A binder to this site on pyridoxamine 5'-phosphate oxidase from Halobacteria had to cover exposed leucine, proline and phenylalanine side chains while accommodating the charged groups and polar loop backbone around them. Burying nonpolar surface is generally favorable, but polar groups stripped of water need new partners.

Target sequence: MEDVRSVRMSEEERNEFLDHGGTGTISVDTPSGEPPYSRPVSYGYDPETGNFYFRFAVGPDDAGKTDVVDDDVMVSFVTHDRTDAGWRSVVATGRLEEITKSALDSAVADAMERVAIPFVDVYDSHPLTLEFRFFRLSPDDVAGKREAEAGD

Starting minibinder: MKKISRRFKLKGYDEEMIFLRDEEDGTYWLLTYPGPNEFPLNQPITESEYNYALLAIKSYKPYGLTEEENQ

All structures were predicted, and all outcomes were computed from their interfaces rather than measured. The binder had 71 residues, so residues numbered 99 and above belong to the target. Each design was made from, and compared with, the best so far, termed the working design.

Design 1, Y13M/E49Y/Y52Q, was a poorer predicted binder than the starting sequence. Binder Y13 had hydrogen-bonded to target H126 and lain against L128, while Y52, on the binder helix, had nestled among target T100, K101, L104 and F134. E49 had only grazed K101. The variant could not be placed reliably, so the loss of two aromatic rings was only a plausible cause.

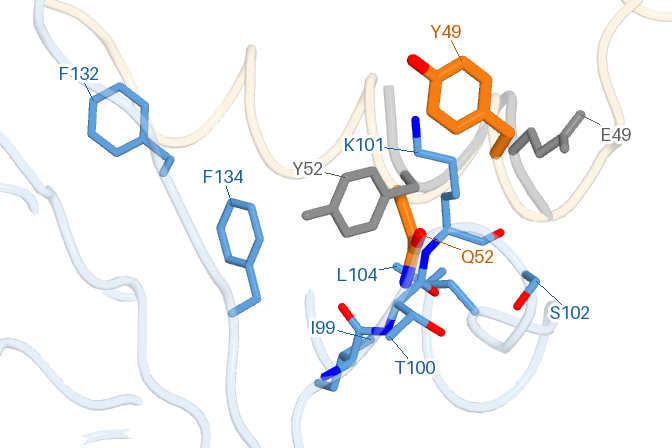
Y52Q and E49Y, overlaid on the earlier pose near target K101, L104 and F134, with old side chains gray, new ones orange and target residues blue. Dashes in these pictures mark polar contacts in a single prediction; the description keeps to bonds found in a majority of the models.

Design 2, K3A/N37Q, gave a large predicted gain and became the working design. Loop residue N37 had made no stable contact, whereas glutamine, one methylene longer, reached target E131 and hydrogen-bonded to the F132 backbone. Nearby, binder P34 gained contact with L128, and P36 with L130 and E131. Position 3 stayed off the interface, making Q37 the likelier contributor, although it was not tested alone.

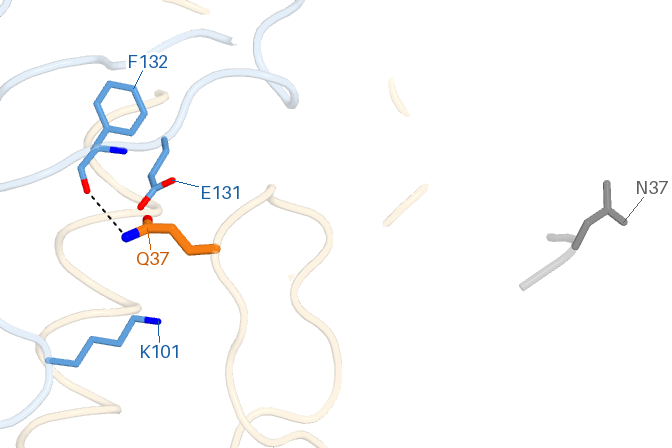
N37Q beside target E131 and F132, with the old binder overlaid on the new pose.

With S48E/Y52I, design 3, the modelled interface deteriorated sharply. Helix residue S48 had hydrogen-bonded to the backbone of target K101 through L104, and Y52 by now also bonded to the F132 backbone. No dependable pose emerged, but glutamate cannot donate a side-chain hydrogen bond as serine does, and isoleucine lacks tyrosine's reach.

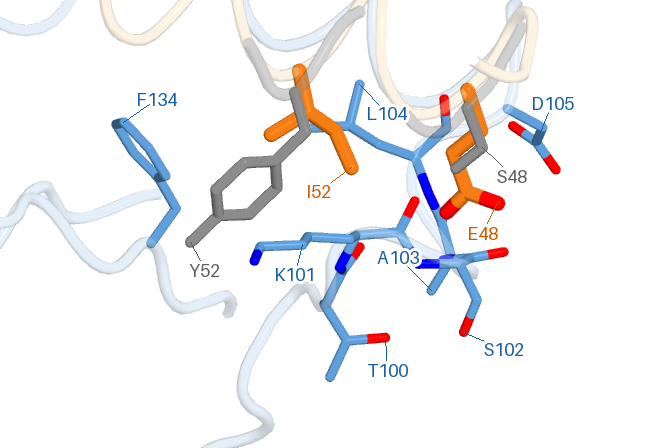
Y52I and S48E, overlaid on the earlier pose near target T100 to D105 and F134.

Design 4, N51L/Y52D/Y63I, was expected to be a much weaker binder. All three original residues had bonded to target backbone: N51 at L104, Y52 at F132 and loop residue Y63 at Y123. The new binding mode was uncertain, though aspartate would probably be costly to bury beside L104 and F134.

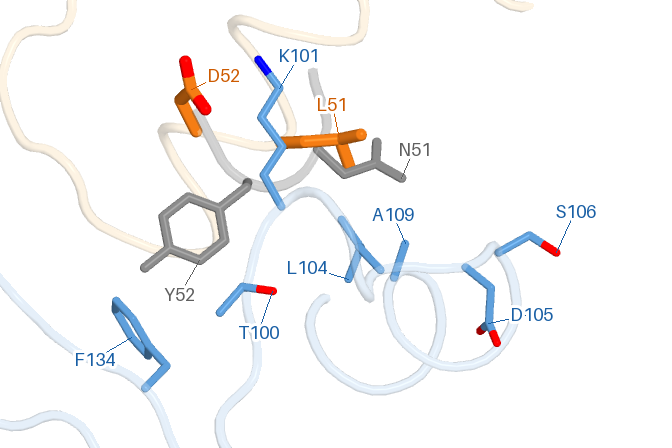
Y52D and N51L near target L104, A109 and F134.

Design 5, P34A/E47K/N51D, left predicted binding about the same and was not kept. D51 still rested on target L104 but lacked the asparagine's backbone bond, A34 only brushed L128, and position 47 remained marginal near S106. Bonds from Q37 to F132 and from S48 to S102 also disappeared. The contacts did not explain why these losses were tolerated.

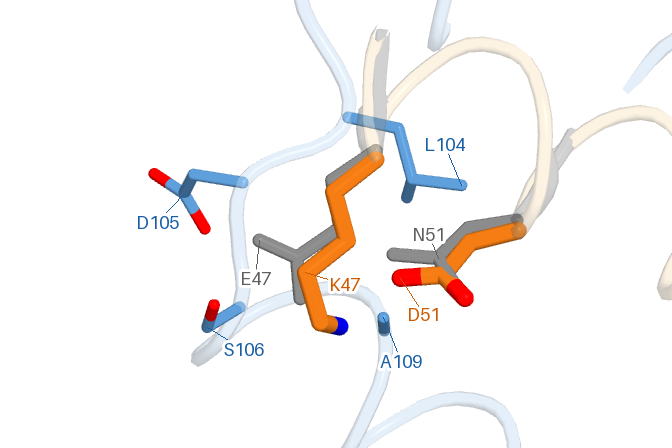
N51D and E47K near target L104, S106 and A109.

Design 6, F39L/E47M/A56R, produced a predicted loss. L39 preserved the loop's contact with target K101, while M47 and R56 on the helix made only glancing contacts. However, Q37 lost its hold on E131 and F132, and P36 left L130. The long arginine, close to those same target residues, may have displaced the binder loop.

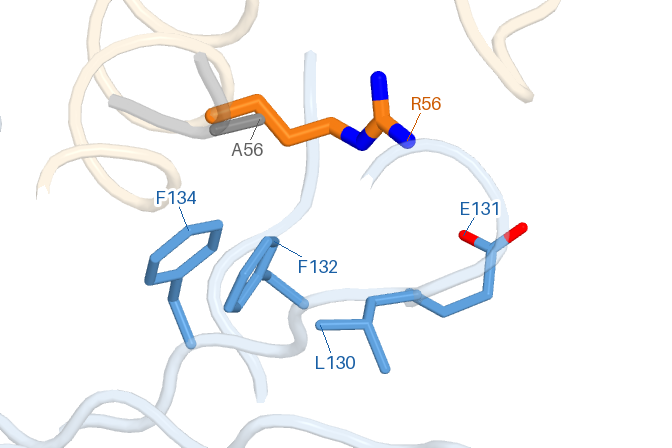
A56R near target L130, F132 and F134.

Design 7, F39I/Y60V/Y63L, was a far poorer predicted binder. I39 still met target K101, but V60 on the helix kept only F132, giving up P127, L128 and a bond to the L130 backbone. L63 lay against F119 and P127 without the tyrosine's bond to Y123. Hydrogen bonds from binder Y13, E38 and N51 also vanished, suggesting that the smaller side chains had unsettled the wider interface.

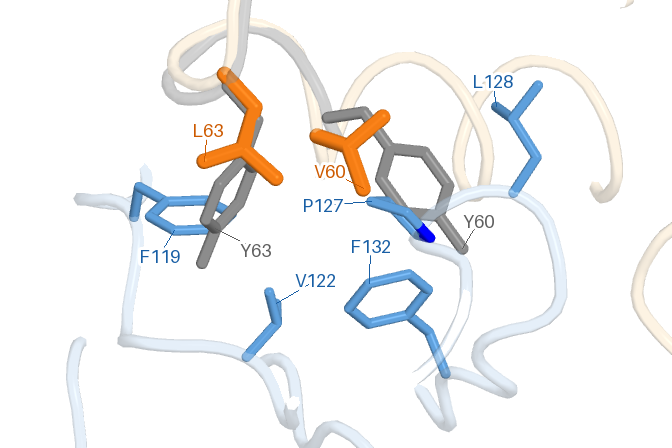
Y63L and Y60V near target F119, P127 and F132, with the old binder overlaid on the new pose.

In design 8, D22E/P36K/Y60F, the modelled interface improved, and all three substitutions were carried forward. K36 traded proline's contacts at target L130 and E131 for packing against T129 and a main-chain hydrogen bond with L128, possibly because lysine has the backbone NH that proline lacks. F60 retained P127 and F132, although its L128 contact and L130 bond were gone, as was the bond from binder E38 to K101. E22 lay outside the interface.

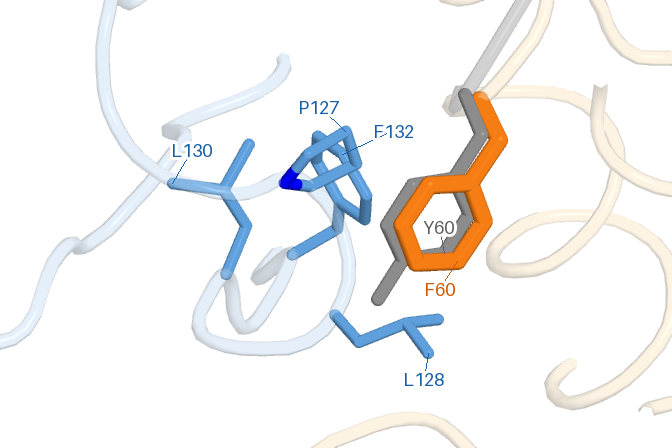
Y60F among target P127, L128, L130 and F132.

Design 9, E16A/Y52W/K61F, brought a large predicted loss. W52 still contacted target K101, L104 and F134, but lost T100 and the F132 backbone bond, suggesting that aromatic bulk could not stand in for tyrosine. Position 61 and neighboring P62 both left F119, with P62 shifting to I117 and V120. Position 16 remained peripheral.

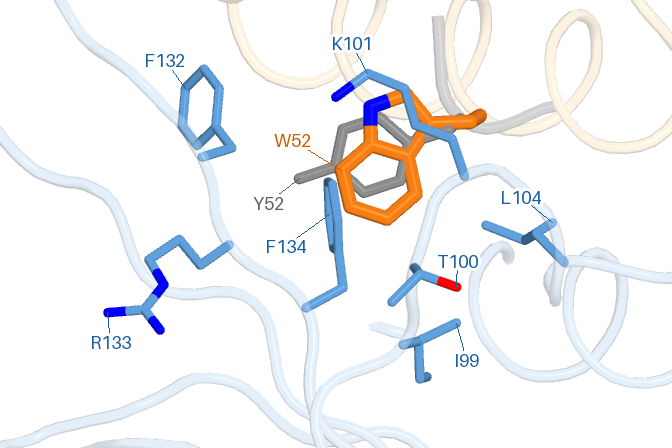
Y52W among target T100, L104, F132 and F134.

Design 10, E16V/S48R/F60M, was expected to bind much more weakly. It replaced a residue at the fringe of target L128, the serine bonded to the K101 to L104 loop, and the ring covering P127 and F132. With no reliable placement of the variant, the cause remained unresolved.

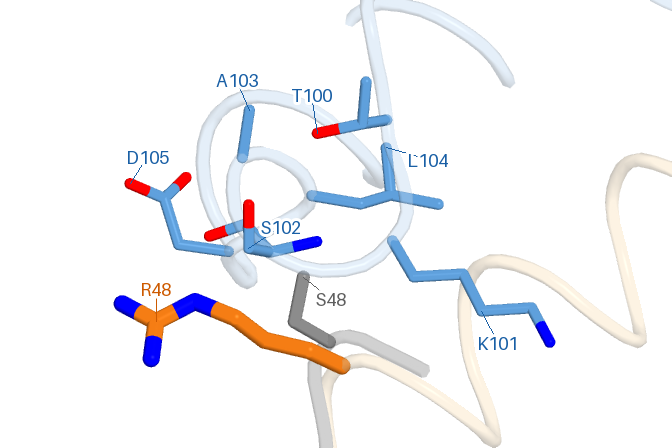
S48R beside target T100 to D105.

For design 11, L10I/S48K/K61L, the prediction was essentially unchanged, and the working design stood. K48 exchanged serine's hydrogen bonds for packing against target S102, L104 and D105. Strand residue I10 loosened from L128, L61 left F119, and the main-chain bonds of K36 and E49 were lost. A restored E38 bond to K101 and new K36 packing on L130 may have compensated. Neither S48 nor K61 therefore appeared indispensable.

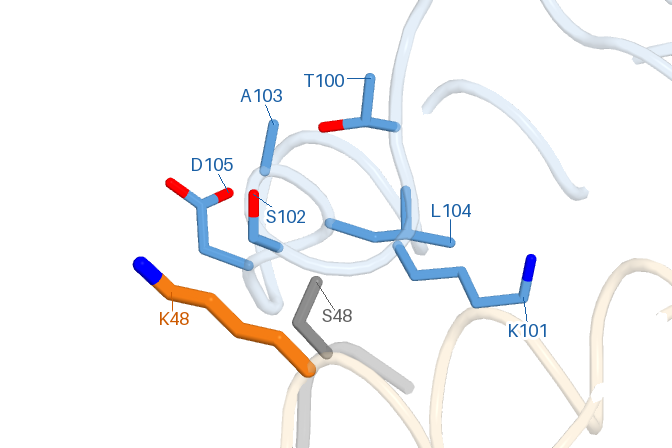
S48K near target S102, L104 and D105.

Design 12, Q37K/Y52R, was a much poorer predicted binder. Both original residues had hydrogen-bonded to the target F132 backbone, and the variant found no trustworthy pose. Disturbing both bonds, while bringing a positive charge near K101 and the nonpolar L104 and F134, was a likely explanation.

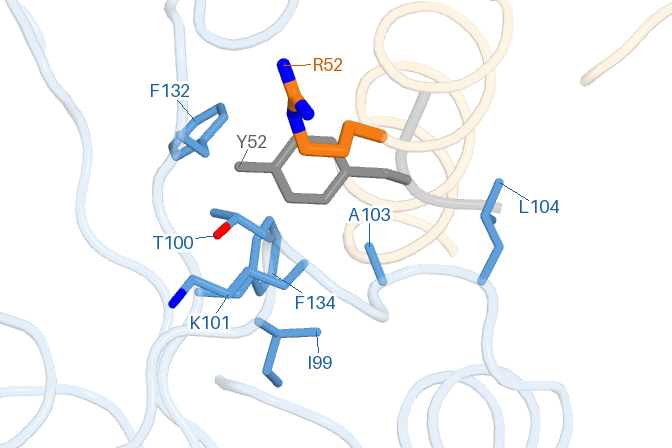
Y52R among target K101, L104, F132 and F134.

With L10I/Y13L/Y52I, design 13, the modelled interface deteriorated. I52 reached target T100 and L104 but no longer K101, F132 or F134. L13 kept its packing against H126 and L128 without the hydrogen bond, and I10 only skimmed L128. Binder F39 and S48 also lost K101 and S102, respectively. Aliphatic side chains seemed to reproduce only part of what the tyrosines did.

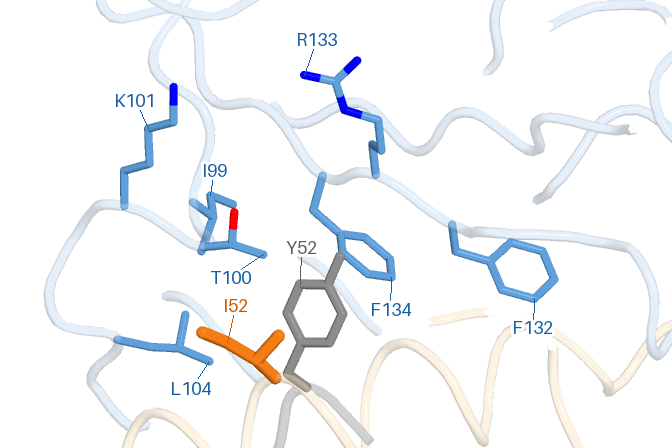
Y52I near target T100, L104 and F134.

Design 14, G35D/E38Y/K61E, resulted in a large predicted loss. D35 and E61 made no lasting contact, and Y38 merely brushed target L128. Between the two loop substitutions, K36 lost L128 and T129, and Q37 lost its F132 bond. Glycine permits backbone angles that other residues disfavor, so its removal may have reshaped this loop.

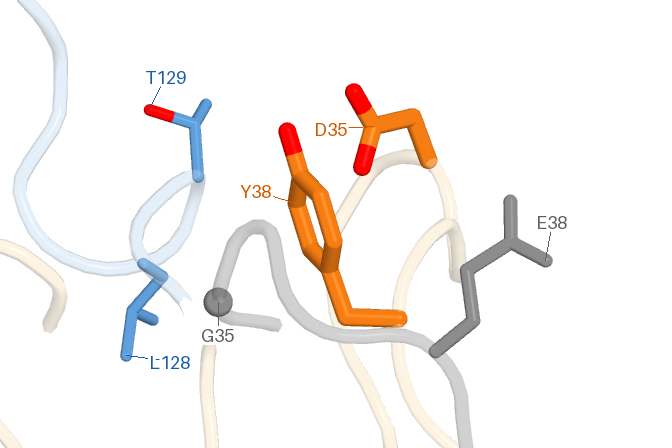
E38Y and G35D near target L128 and T129, with the old binder overlaid on the new pose.

Design 15, M1P/M17F/W29Y, was expected to be a stronger binder and became the working design. F17, on the second strand, came just within reach of target L128, while P1 and Y29, like their predecessors, had no stable target contact. These contacts did little to explain the gain, which may have reflected packing within the binder.

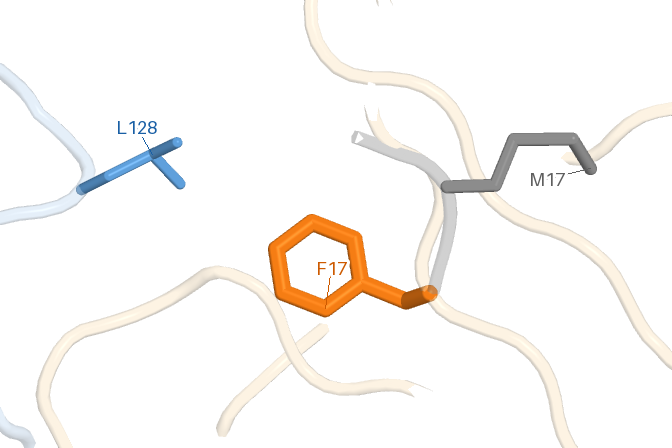
M17F near target L128, with the old binder overlaid on the new pose.

In design 16, E47N/A56F, the modelled interface deteriorated greatly. E47 had hydrogen-bonded to target S106 in the new working design, and N47 did not. F56 pressed against F132, but S48 lost its A103 bond and L104 packing, and N51 lost its L104 bond. The larger side chain may have levered the helix away from that target loop.

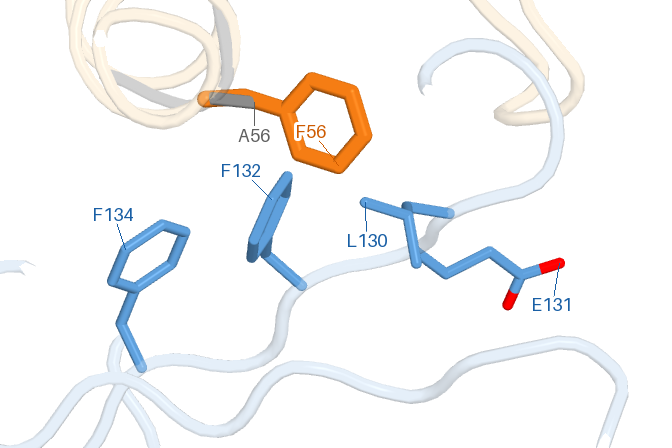
A56F near target F132 and F134.

Design 17, F17M/P34A/F60Y, was a poorer predicted binder. Y60 regained its bond to the target L130 backbone, M17 lay against L128, and position 34 stayed marginal. Yet L10 and residue 60 both lost their L128 packing, and K36 lost its main-chain bond there. Together with design 8, this suggested a preference for phenylalanine at 60, though neither design isolated it.

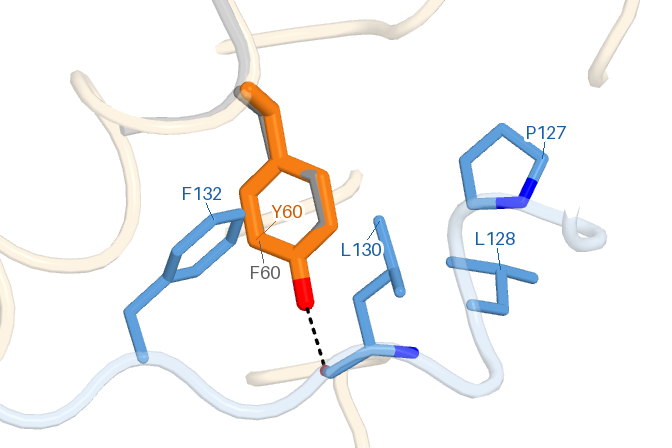
F60Y among target P127, L128, L130 and F132.

Design 18, Y13L/A56L/F60M, led to a predicted loss. L56 added packing against target F132 and F134, but L13 lost the tyrosine's contacts with H126, P127 and L128, and M60 retained only F132. Bonds from K36 to L128 and from S48 to S102 also broke. Uncovering the H126 to L128 patch probably outweighed the added packing.

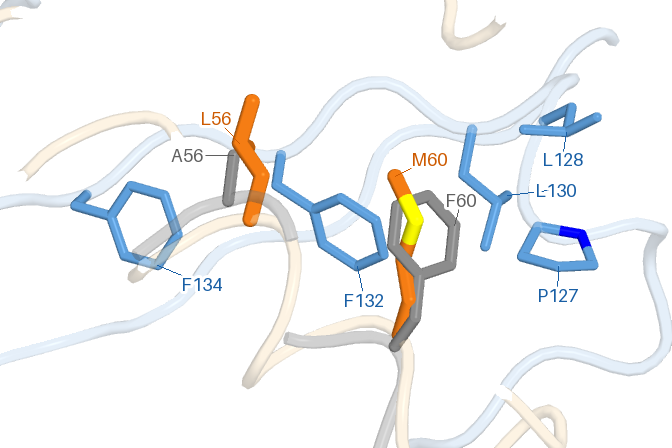
F60M and A56L near target P127, L128, F132 and F134.

Design 19, P34A/Y63F, was expected to be a weaker binder. F63 lay against target Y123, P127 and L130 but lacked the hydrogen bond to the Y123 backbone. Position 34 only grazed L128 before and after, and P34A had been tolerated in design 5, so the missing hydroxyl was the more probable cause.

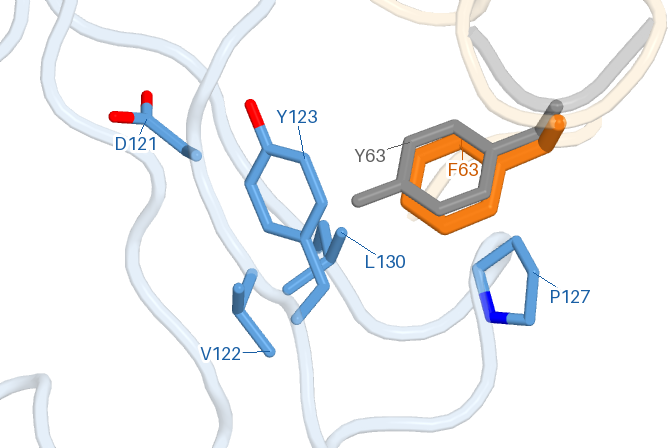
Y63F near target Y123, P127 and L130.

Design 15 was the best overall. Carrying M1P/K3A/M17F/D22E/W29Y/P36K/N37Q/Y60F, it was a far better predicted binder than the start, and its interface was modelled with confidence.

Final sequence: PKAISRRFKLKGYDEEFIFLREEEDGTYYLLTYPGKQEFPLNQPITESEYNYALLAIKSFKPYGLTEEENQ

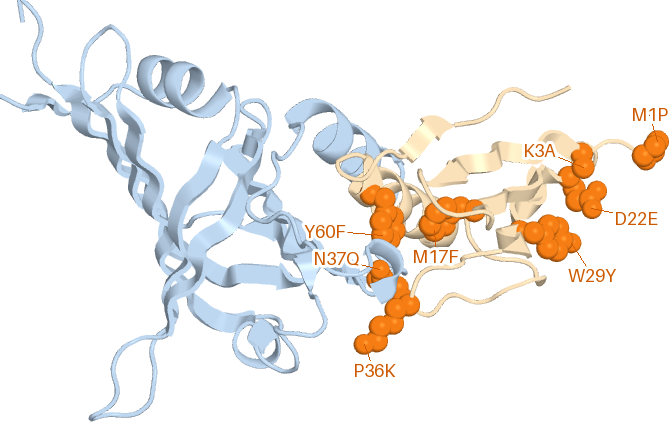
The final complex, with the target pale blue, the binder pale orange and side chains that differ from the start as orange spheres.

Overall, the predictions favored aromatic packing combined with hydrogen bonds to the target's backbone, although each preference was inferred from grouped substitutions. On the binder, they favored tyrosine at 52 between target L104 and F134, tyrosine at 63 for the Y123 backbone, tyrosine at 13 for H126, and phenylalanine at 60 across P127, L128 and F132. They also favored a loop with glycine at 35, lysine at 36 bonding through its main chain to L128, and glutamine at 37 reaching the F132 backbone. Along the helix, small polar S48 and N51 engaged the target K101 to L104 loop, though lysine at 48 and aspartate at 51 were each tolerated once. The packing of binder L55 against M112 and F134 and the salt bridge from K58 to E113 were present at both start and finish, but neither position was varied. The predictions disfavored every design that replaced Y13, Y52 or Y63, removed the ring at 60, or enlarged A56, even when the new side chain added contacts of its own.